The target is the pectinesterase inhibitor 3-like protein of Tripterygium wilfordii, or possibly one domain of it: MRMNCLAFLSLLFTLLPFHLQSISTGTAYIHRSCNSTDDPKLCCKTLSRYPRVVQSNPARLARVAISVSHSHVNGVAAYLSNIINSREVSPTPIKDCADFLSDATEEIGDSLGQMREMGEDPGAPDFGSNVSNVETWMSAAFAYEELCKDELEYVTDVEMKKDLFDRVHHVQKITLNALGFAIEEECEHIRNILKMYEIASGQKVNLQKSSVFYSPNTKDDTKQAISLQYHPYG

The starting design is an 81-residue minibinder: SLAEINAETREVLRSPGMDDAKAKRLIALNQRYKDYYAAHPGNITALIMAEVILGILERAQAANPDLRKEEIAAIRQDFAR

In silico complex, binder last:
């Protein structure tokens, strides 16, 4: 746990050179960003050690969160693999859950690869499409983790069921945090597109209707779908 | 219940490939998750599951453009909002 230590370090950083103030700024940004997640404590616990990498950059925060999700899901997948390999007869629910986690790992890996190739400029021409792909893959990872949790209901060993469920549930929450940050990146890109549309057309767009749900699968040629949702009145 | 919808989703996803019958079941599951979300608006899991099913259908449609073309397009339109 680093939250109490980071608060203390933030106070010390006000007395230090610019490079150390950069660490304090990144820490504060991570803390603020985590407050909007479903589990702020877990978000902070997993991300607060990366303030220098994040440096108040939303794209970097999303990338770090995805990397953390990838590492944690791989760890649970390896744990399941060890159980399977240590037994002559592998319980079918554990094997099926491991297959789902393998699928989740692949989706998170694709997301991370895309994030590494895209750069950090939300105004770049391909940024919105590339972030939308990341959202799609991270959502798929979440879904595979959900299905894995449901398979574990068929594990007959009560203590093993609880242990495995808790491990998968834990990493699913980490994946959800990463998905949330990827969604925030897409929302920011959409907002920039709509701002440019308003300037060019002189029309206002009602963003309130879009705040409840964004479909990650409307990406491709479908910047038009965003425009259609936000049709100017008149 | 959500667990019941998830159980059918696991069953459908166990089969390899994407034939017409699998696509039809996934389309029905997409609607079941949306109905569950409408009855339980705080359940973000149901919403995410519905979105993921659309993504699976869209990936399959890229390989077979005629696969349930109009039904998948209707689902895509629902989520564009």
């Amino acid at each position: 746990m680093r939250m109490n230590c980071l608060a203390f370090l933030s106070l010390l950083f006000t007395l230090l050179p610019f490079h150390l103030q950069s660490i304090s700024t990144g820490t504060a940004y991570i803390h603020r960003s985590c407050n909007s997640t479903d589990d702020p404590k877990l978000c902070c616990k997993t991300l607060s050690r990366y303030p220098r990498v994040v440096q108040s950059n939303p794209a970097r925060l999303a990338r770090v969160a995805i990397s953390v999700s990838h590492s944690h899901v791989n760890g649970v997948a390896a744990y399941l693999s060890n159980i399977i390999n240590s037994r002559e007869v592998s319980p079918t629910p554990i094997k099926d859950c491991a297959d789902f986690l393998s699928d989740a790992t692949e989706e998170i890996g694709d997301s991370l690869g895309q994030m590494r190739e895209m750069g950090e400029d939300p105004g770049a021409p391909d940024f919105g499409s590339n972030v939308s792909n990341v959202e799609t893959w991270m959502s798929a990872a979440f879904a595979y983790e959900e299905l894995c949790k449901d398979e574990l209901e068929y594990v007959t060993d009560v203590e093993m069921k609880k242990d495995l469920f808790d491990r998968v549930h834990h990493v699913q929450k980490i994946t959800l945090n990463a998905l949330g940050f990827a969604i925030e990146e897409e929302c920011e890109h959409i907002r920039n597109i709509l701002k440019m549309y308003e300037i060019a057309s002189g029309q206002k767009v009602n963003l309130q209707k879009s705040s409840v749900f964004y479909s990650p699968n409307t990406k491709d040629d479908t910047k038009q779908a965003i425009s259609l949702q936000y049709h100017p009145y008149g | 219940s959500l667990a019941e919808i998830n159980a059918e989703t696991r069953e459908v996803l166990r089969s390899p490939g994407m034939d017409d019958a699998k696509a039809k079941r996934l389309i029905a599951l997409n609607q079941r998750y949306k109905d569950y979300y409408a009855a339980h608006p705080g359940n973000i899991t149901a919403l995410i599951m519905a979105e993921v099913i659309l993504g699976i259908l869209e990936r399959a449609q890229a390989a077979n453009p005629d696969l349930r073309k109009e039904e998948i397009a209707a689902i895509r339109q629902d989520f564009a909002r």

The site is a helical face of the target. Helix 1 of the binder lies against the target's Phe100, Leu147 and the acidic Asp96, Glu146, Asp150 and Glu151, while helix 3 covers the stretch from Ser139 to Leu147 and reaches Glu107. Nothing here has been assayed, and all structures and effects on binding are a model's predictions. Each variant is built on and compared with the reference, the best design so far.

Q: In the binder, Leu13 on helix 1 grazes the target's Leu147, and Tyr37 on helix 2 has no steady target contact. Is L13S with Y37S predicted to harm or help the complex?

A: Harm it. The variant has no reliable pose and is dropped. Two small polar serines could weaken the interface edge or the binder's own packing, but their effects cannot be separated.

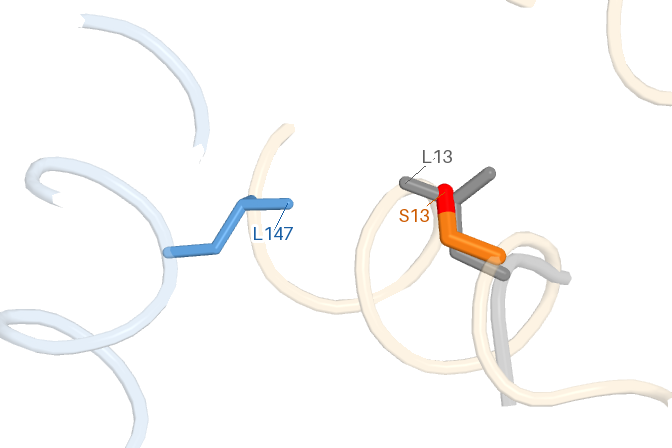
L13S on the reference pose near the target's Leu147, with the old side chain gray, the new one orange and target residues blue. The close-ups each come from a single predicted structure, whose polar contacts are dashed; only those that persist from model to model count as bonds in the text.

Q: Glu51, on the binder's helix 3, just brushes the target's Ser139. Would E51L be worth keeping?

A: Not especially, as predicted binding barely changes and the reference stands. Leu51 finds no steady partner, the pose shifts, and the binder's Arg10 loses its salt bridge to the target's Asp150. Neither side chain seems to contribute much at position 51 in this design.

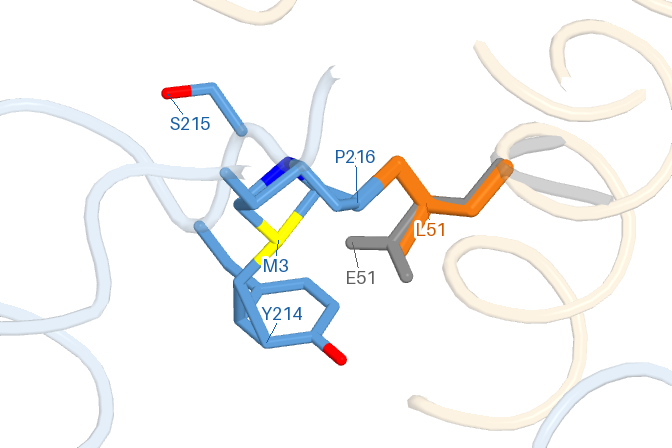
E51L, with the old binder laid onto the new pose, beside the target's Met3, Tyr214, Ser215 and Pro216.

Q: The binder's Arg14, on helix 1, forms salt bridges with the target's Asp96 and Glu151, and its Ile48, on helix 3, rests against Ser139 and Phe142. Would R14E with I48V disrupt binding?

A: Yes, binding is predicted to suffer, and the pair is discarded. No dependable pose emerges. Glutamate would face two like charges and valine offers less packing surface, so either could be responsible.

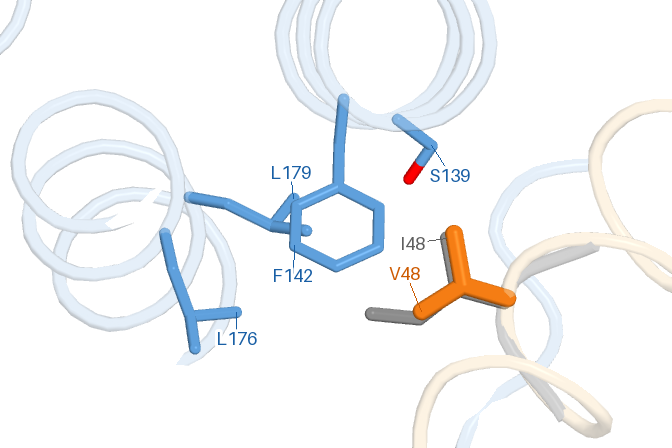
I48V on the reference pose, among the target's Ser139, Phe142, Leu176 and Leu179.

Q: Is I48A alone, at that same contact with the target's Ser139 and Phe142, likely to make the binder stickier?

A: No, it is predicted to be less sticky, so Ile48 stays. The model cannot place this variant with confidence. Alanine is probably too short to cover the ring of Phe142, which suggests that this position needs hydrophobic bulk.

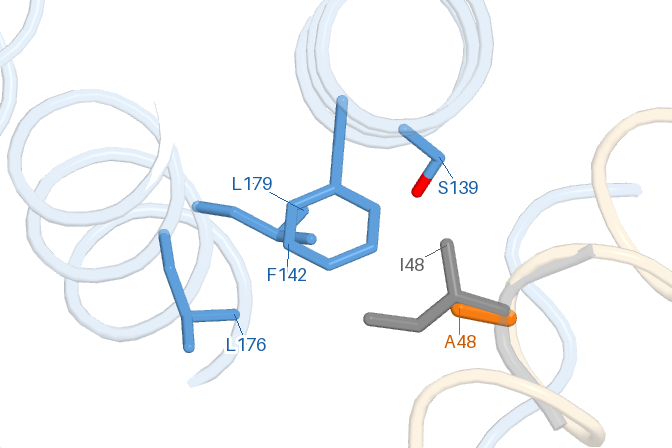
I48A on the reference pose, with the target's Ser139, Phe142, Leu176 and Leu179.

Q: Leu54, on the binder's helix 3, has no consistent contact with the target. Is there any binding benefit from L54T?

A: Yes, a large predicted benefit, and this variant becomes the reference. Thr54 has no consistent contact either. The pose shifts and the binder's Arg10 gives up its salt bridge to the target's Asp150. The contacts do not explain the gain.

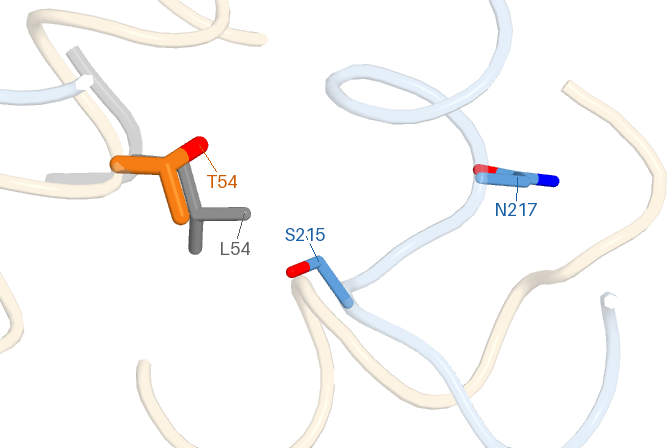
L54T with the target's Ser215 and Asn217.

Q: The binder's Glu51 now lightly touches the target's Thr218 and Thr222, and its last residue, Arg81, in a loop, lightly touches Thr218 and Asp221. Does E51D with R81Y leave predicted binding increased, decreased or unchanged?

A: Sharply decreased, and neither mutation is kept. The pose becomes uncertain. Aspartate suits a helix less well than glutamate, and tyrosine removes a positive charge, but such faint original contacts leave the cause unclear.

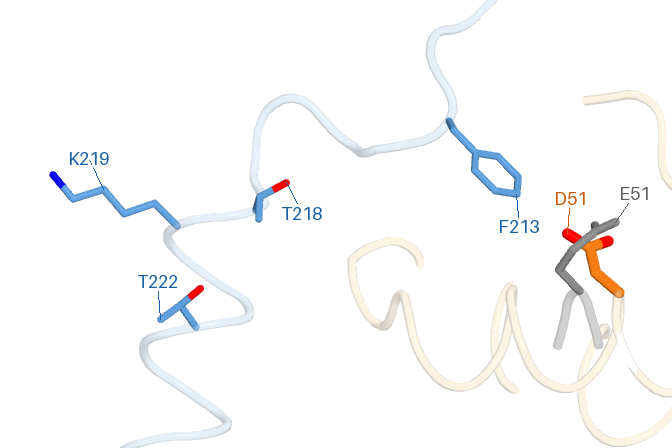
E51D near the target's Phe213, Thr218, Lys219 and Thr222.

Q: Thr45, on the binder's helix 3, sits against the target's Phe142 and Glu146. Should T45M be expected to hurt or help the complex?

A: It is predicted to hurt badly, so Thr45 remains. No trustworthy pose is found. Threonine is compact, and the longer methionine may not fit where the two helices meet.

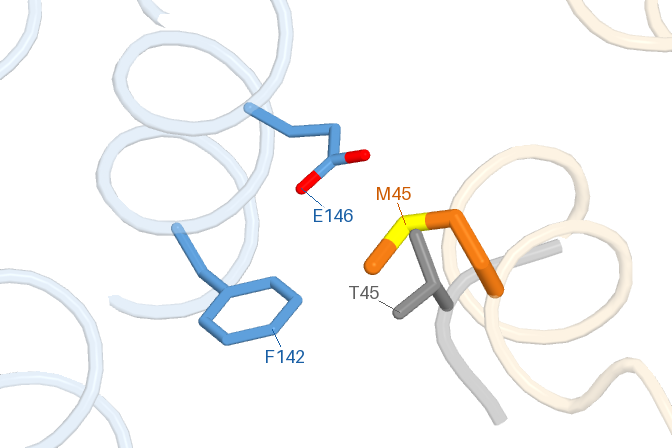
T45M beside the target's Phe142 and Glu146.

Q: The binder's Glu51 and Arg81 still only skim the target around Thr218. If E51Y and R81K were adopted together, would they be worth keeping?

A: No, predicted binding declines and the reference holds. In a shifted pose, Tyr51 leans on the target's Ser139, Lys81 makes a backbone hydrogen bond with Lys209, and the binder's Arg10 regains its salt bridge to Asp150. These contacts do not account for the decline, a reminder that added contacts need not mean a better design.

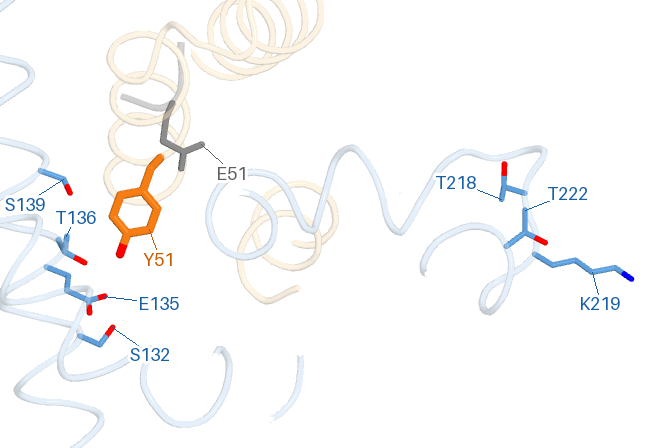
E51Y with the target's Ser132, Glu135, Thr136, Ser139, Thr218, Lys219 and Thr222.

Q: The binder's Val52, on helix 3, lies against the target's Ser139, Ala140 and Ala143, while Arg81 grazes Thr218 and Asp221. Would V52G with R81T disrupt binding?

A: No, it greatly enhances predicted binding, and both mutations enter the reference. Gly52 sits lightly by the target's Thr136, Ser139 and Ala140, and Thr81 brushes Ser211. As the pose shifts, the binder's Ile48 reaches Leu179, its Glu51 hydrogen-bonds to Thr136 and its Arg10 recovers the salt bridge to Asp150. Its Asn6 loses a hydrogen bond to Glu146 and packing against Leu147 and Asp150.

Removing the valine side chain may let helix 3 settle closer to these small target residues, though Thr81 could share the credit.

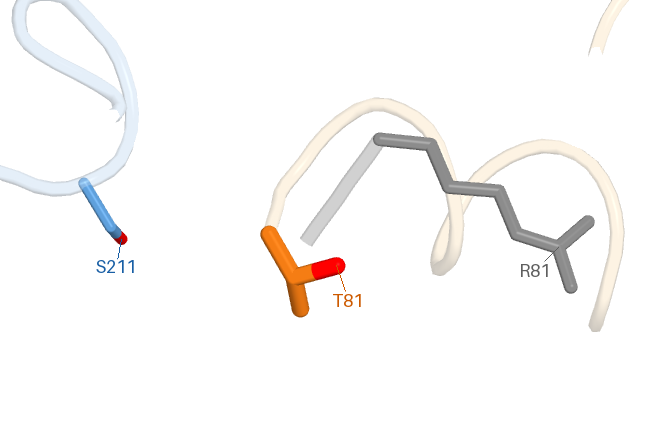
R81T, with the old binder laid onto the new pose, near the target's Ser211.

Q: The binder's Gly52 lies lightly by the target's Thr136, Ser139 and Ala140, and its Arg76, on helix 4, hydrogen-bonds to Ser132 and Thr136. Is G52H with R76S likely to make the binder stickier?

A: No, it is predicted to be far less sticky, and the pair is set aside. His52 presses on the target's Ala140, Ala143 and Tyr144, while Ser76 holds no steady contact. The pose moves, giving the binder's Asn6 and Thr45 some extra packing. However, its Arg10 and Glu51 lose hydrogen bonds to Tyr154 and Thr136, respectively, and its Ile56 leaves Tyr144. Histidine may wedge the helices apart, and serine is probably too short to replace arginine.

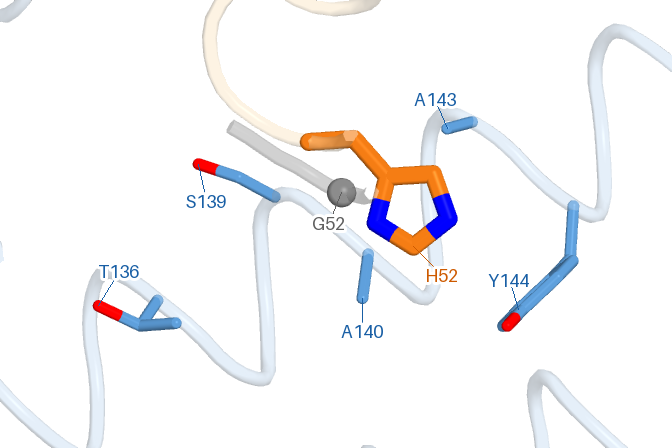
G52H among the target's Thr136, Ser139, Ala140, Ala143 and Tyr144.

Q: On the binder's helix 3, Thr45 rests on the target's Phe142 and Gly55 just meets Thr136. Does T45H with G55S bring any binding benefit?

A: None. The pair is a severe predicted liability, has no reliable pose and is dropped. Both mutations add bulk facing the target. Crowding at position 45 would agree with the methionine result, but Ser55 may also contribute.

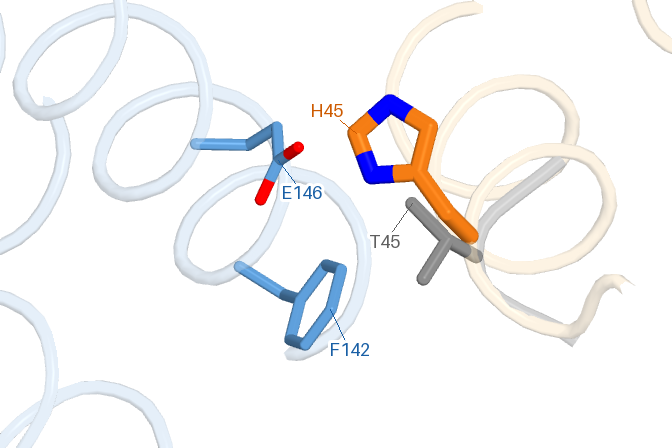
T45H on the reference pose, beside the target's Phe142 and Glu146.

Q: Also on the binder's helix 3, Met49 lies across the target's Ala143, Glu146 and Leu147, and Ile56 contacts Tyr144. With M49A and I56E, does predicted binding rise, fall or stay level?

A: It falls steeply, and the reference is unchanged. The model finds no convincing placement. Alanine would strip away hydrophobic packing, while glutamate would put a charge against Tyr144 and near the target's acidic Glu107. Either or both could explain the loss.

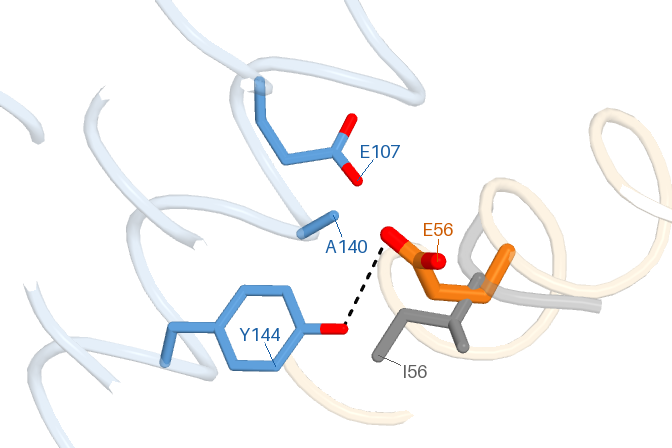
I56E with the target's Glu107, Ala140 and Tyr144.

Q: The binder's Asn6, on helix 1, hydrogen-bonds to the target's Asp150, and its Arg76 does so to Ser132 and Thr136. Is N6D with R76K harmful or helpful in the model?

A: Very harmful, so both are left behind. The pose is no longer dependable. Although the swaps look conservative, aspartate replaces a hydrogen-bond donor with a charge that would repel Asp150, and lysine lacks arginine's broad array of donors. This variant cannot tell those costs apart.

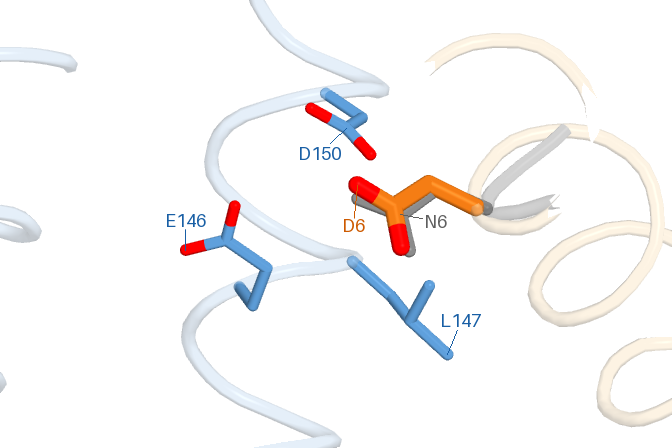
N6D on the reference pose, near the target's Glu146, Leu147 and Asp150.

Q: Would G52Q alone, where the binder's glycine skims the target's Thr136, Ser139 and Ala140, be worth adopting?

A: No, predicted binding declines sharply and Gly52 stays. The variant yields no credible pose. This single mutation supports the inference from the valine and histidine designs that there is little room for a side chain here.

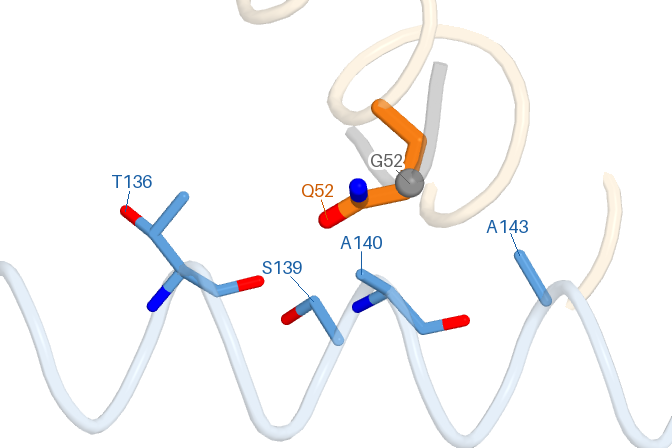
G52Q facing the target's Thr136, Ser139, Ala140 and Ala143.

Q: The binder's Glu51 hydrogen-bonds to the target's Thr136 and rests on Ser139, while its Thr54 grazes Thr136. Would E51R with T54L disrupt binding?

A: No, it enhances predicted binding, and this variant becomes the reference. Arg51 forms a salt bridge with the target's Glu135, hydrogen-bonds to Thr136 and to the side chain and backbone of Ser132, and lies along Glu135, Thr136 and Ser139. Leu54 packs against Thr136. The pose shifts, bringing the binder's Asn6 against Leu147, Leu13 against Phe100 and Arg59 against Glu106, while Arg10 loses its hydrogen bond to Tyr154.

Arginine's reach and charge appear to suit this polar patch, but the gain belongs to the pair. Replacing Leu54 was favored earlier, when it had no steady partner, so its value may depend on the pose and its neighbors.

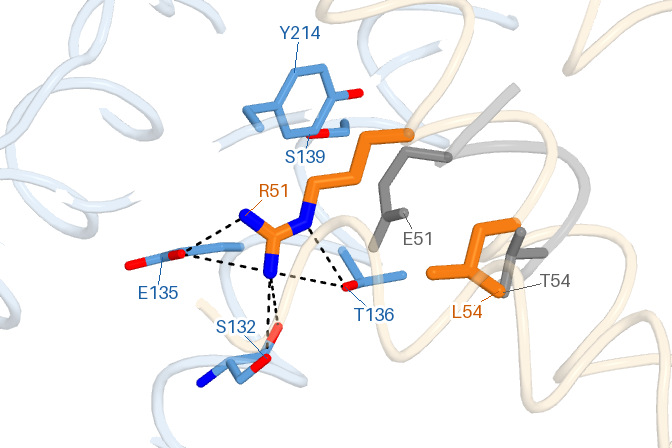
E51R and T54L with the target's Ser132, Glu135, Thr136, Ser139 and Tyr214.

That variant is the best overall, with a confidently modelled interface and far better predicted binding than the start. It carries E51R, V52G and R81T, with Leu54 restored: SLAEINAETREVLRSPGMDDAKAKRLIALNQRYKDYYAAHPGNITALIMARGILGILERAQAANPDLRKEEIAAIRQDFAT

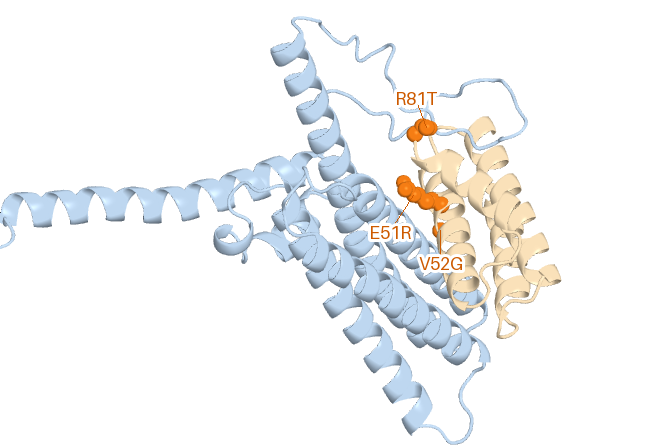
The final complex, with the target pale blue, the binder pale orange and side chains that differ from the start as orange spheres.

For this target, the predictions favor a close-fitting helix 3 with a hydrophobic center. The binder's Ile48 covers the target's Phe142 and Leu179, Met49 covers Ala143 and Leu147, and Ile56 meets Tyr144. Position 45 does best with compact threonine and position 52 with glycine. On helix 1, Thr9 and Leu13 add packing against the target's Leu147 and Phe100.

Around that center, the predictions favor positive charges and hydrogen-bond donors. The binder's Arg10 and Arg14 engage the target's Asp96, Asp150 and Glu151, its Arg51 pairs with Glu135, and its Arg59 meets Glu106, Glu107 and Asp110. Its Asn6 hydrogen-bonds to Asp150, and its Arg76 to Ser132 and Asn133.

The clearest things to avoid, as predicted from single mutations, are long side chains at binder positions 45 and 52 and a very small one at 48. Paired mutations also argue, less directly, against acidic residues at 6, 14 and 56 and against shortening Met49 or Arg76.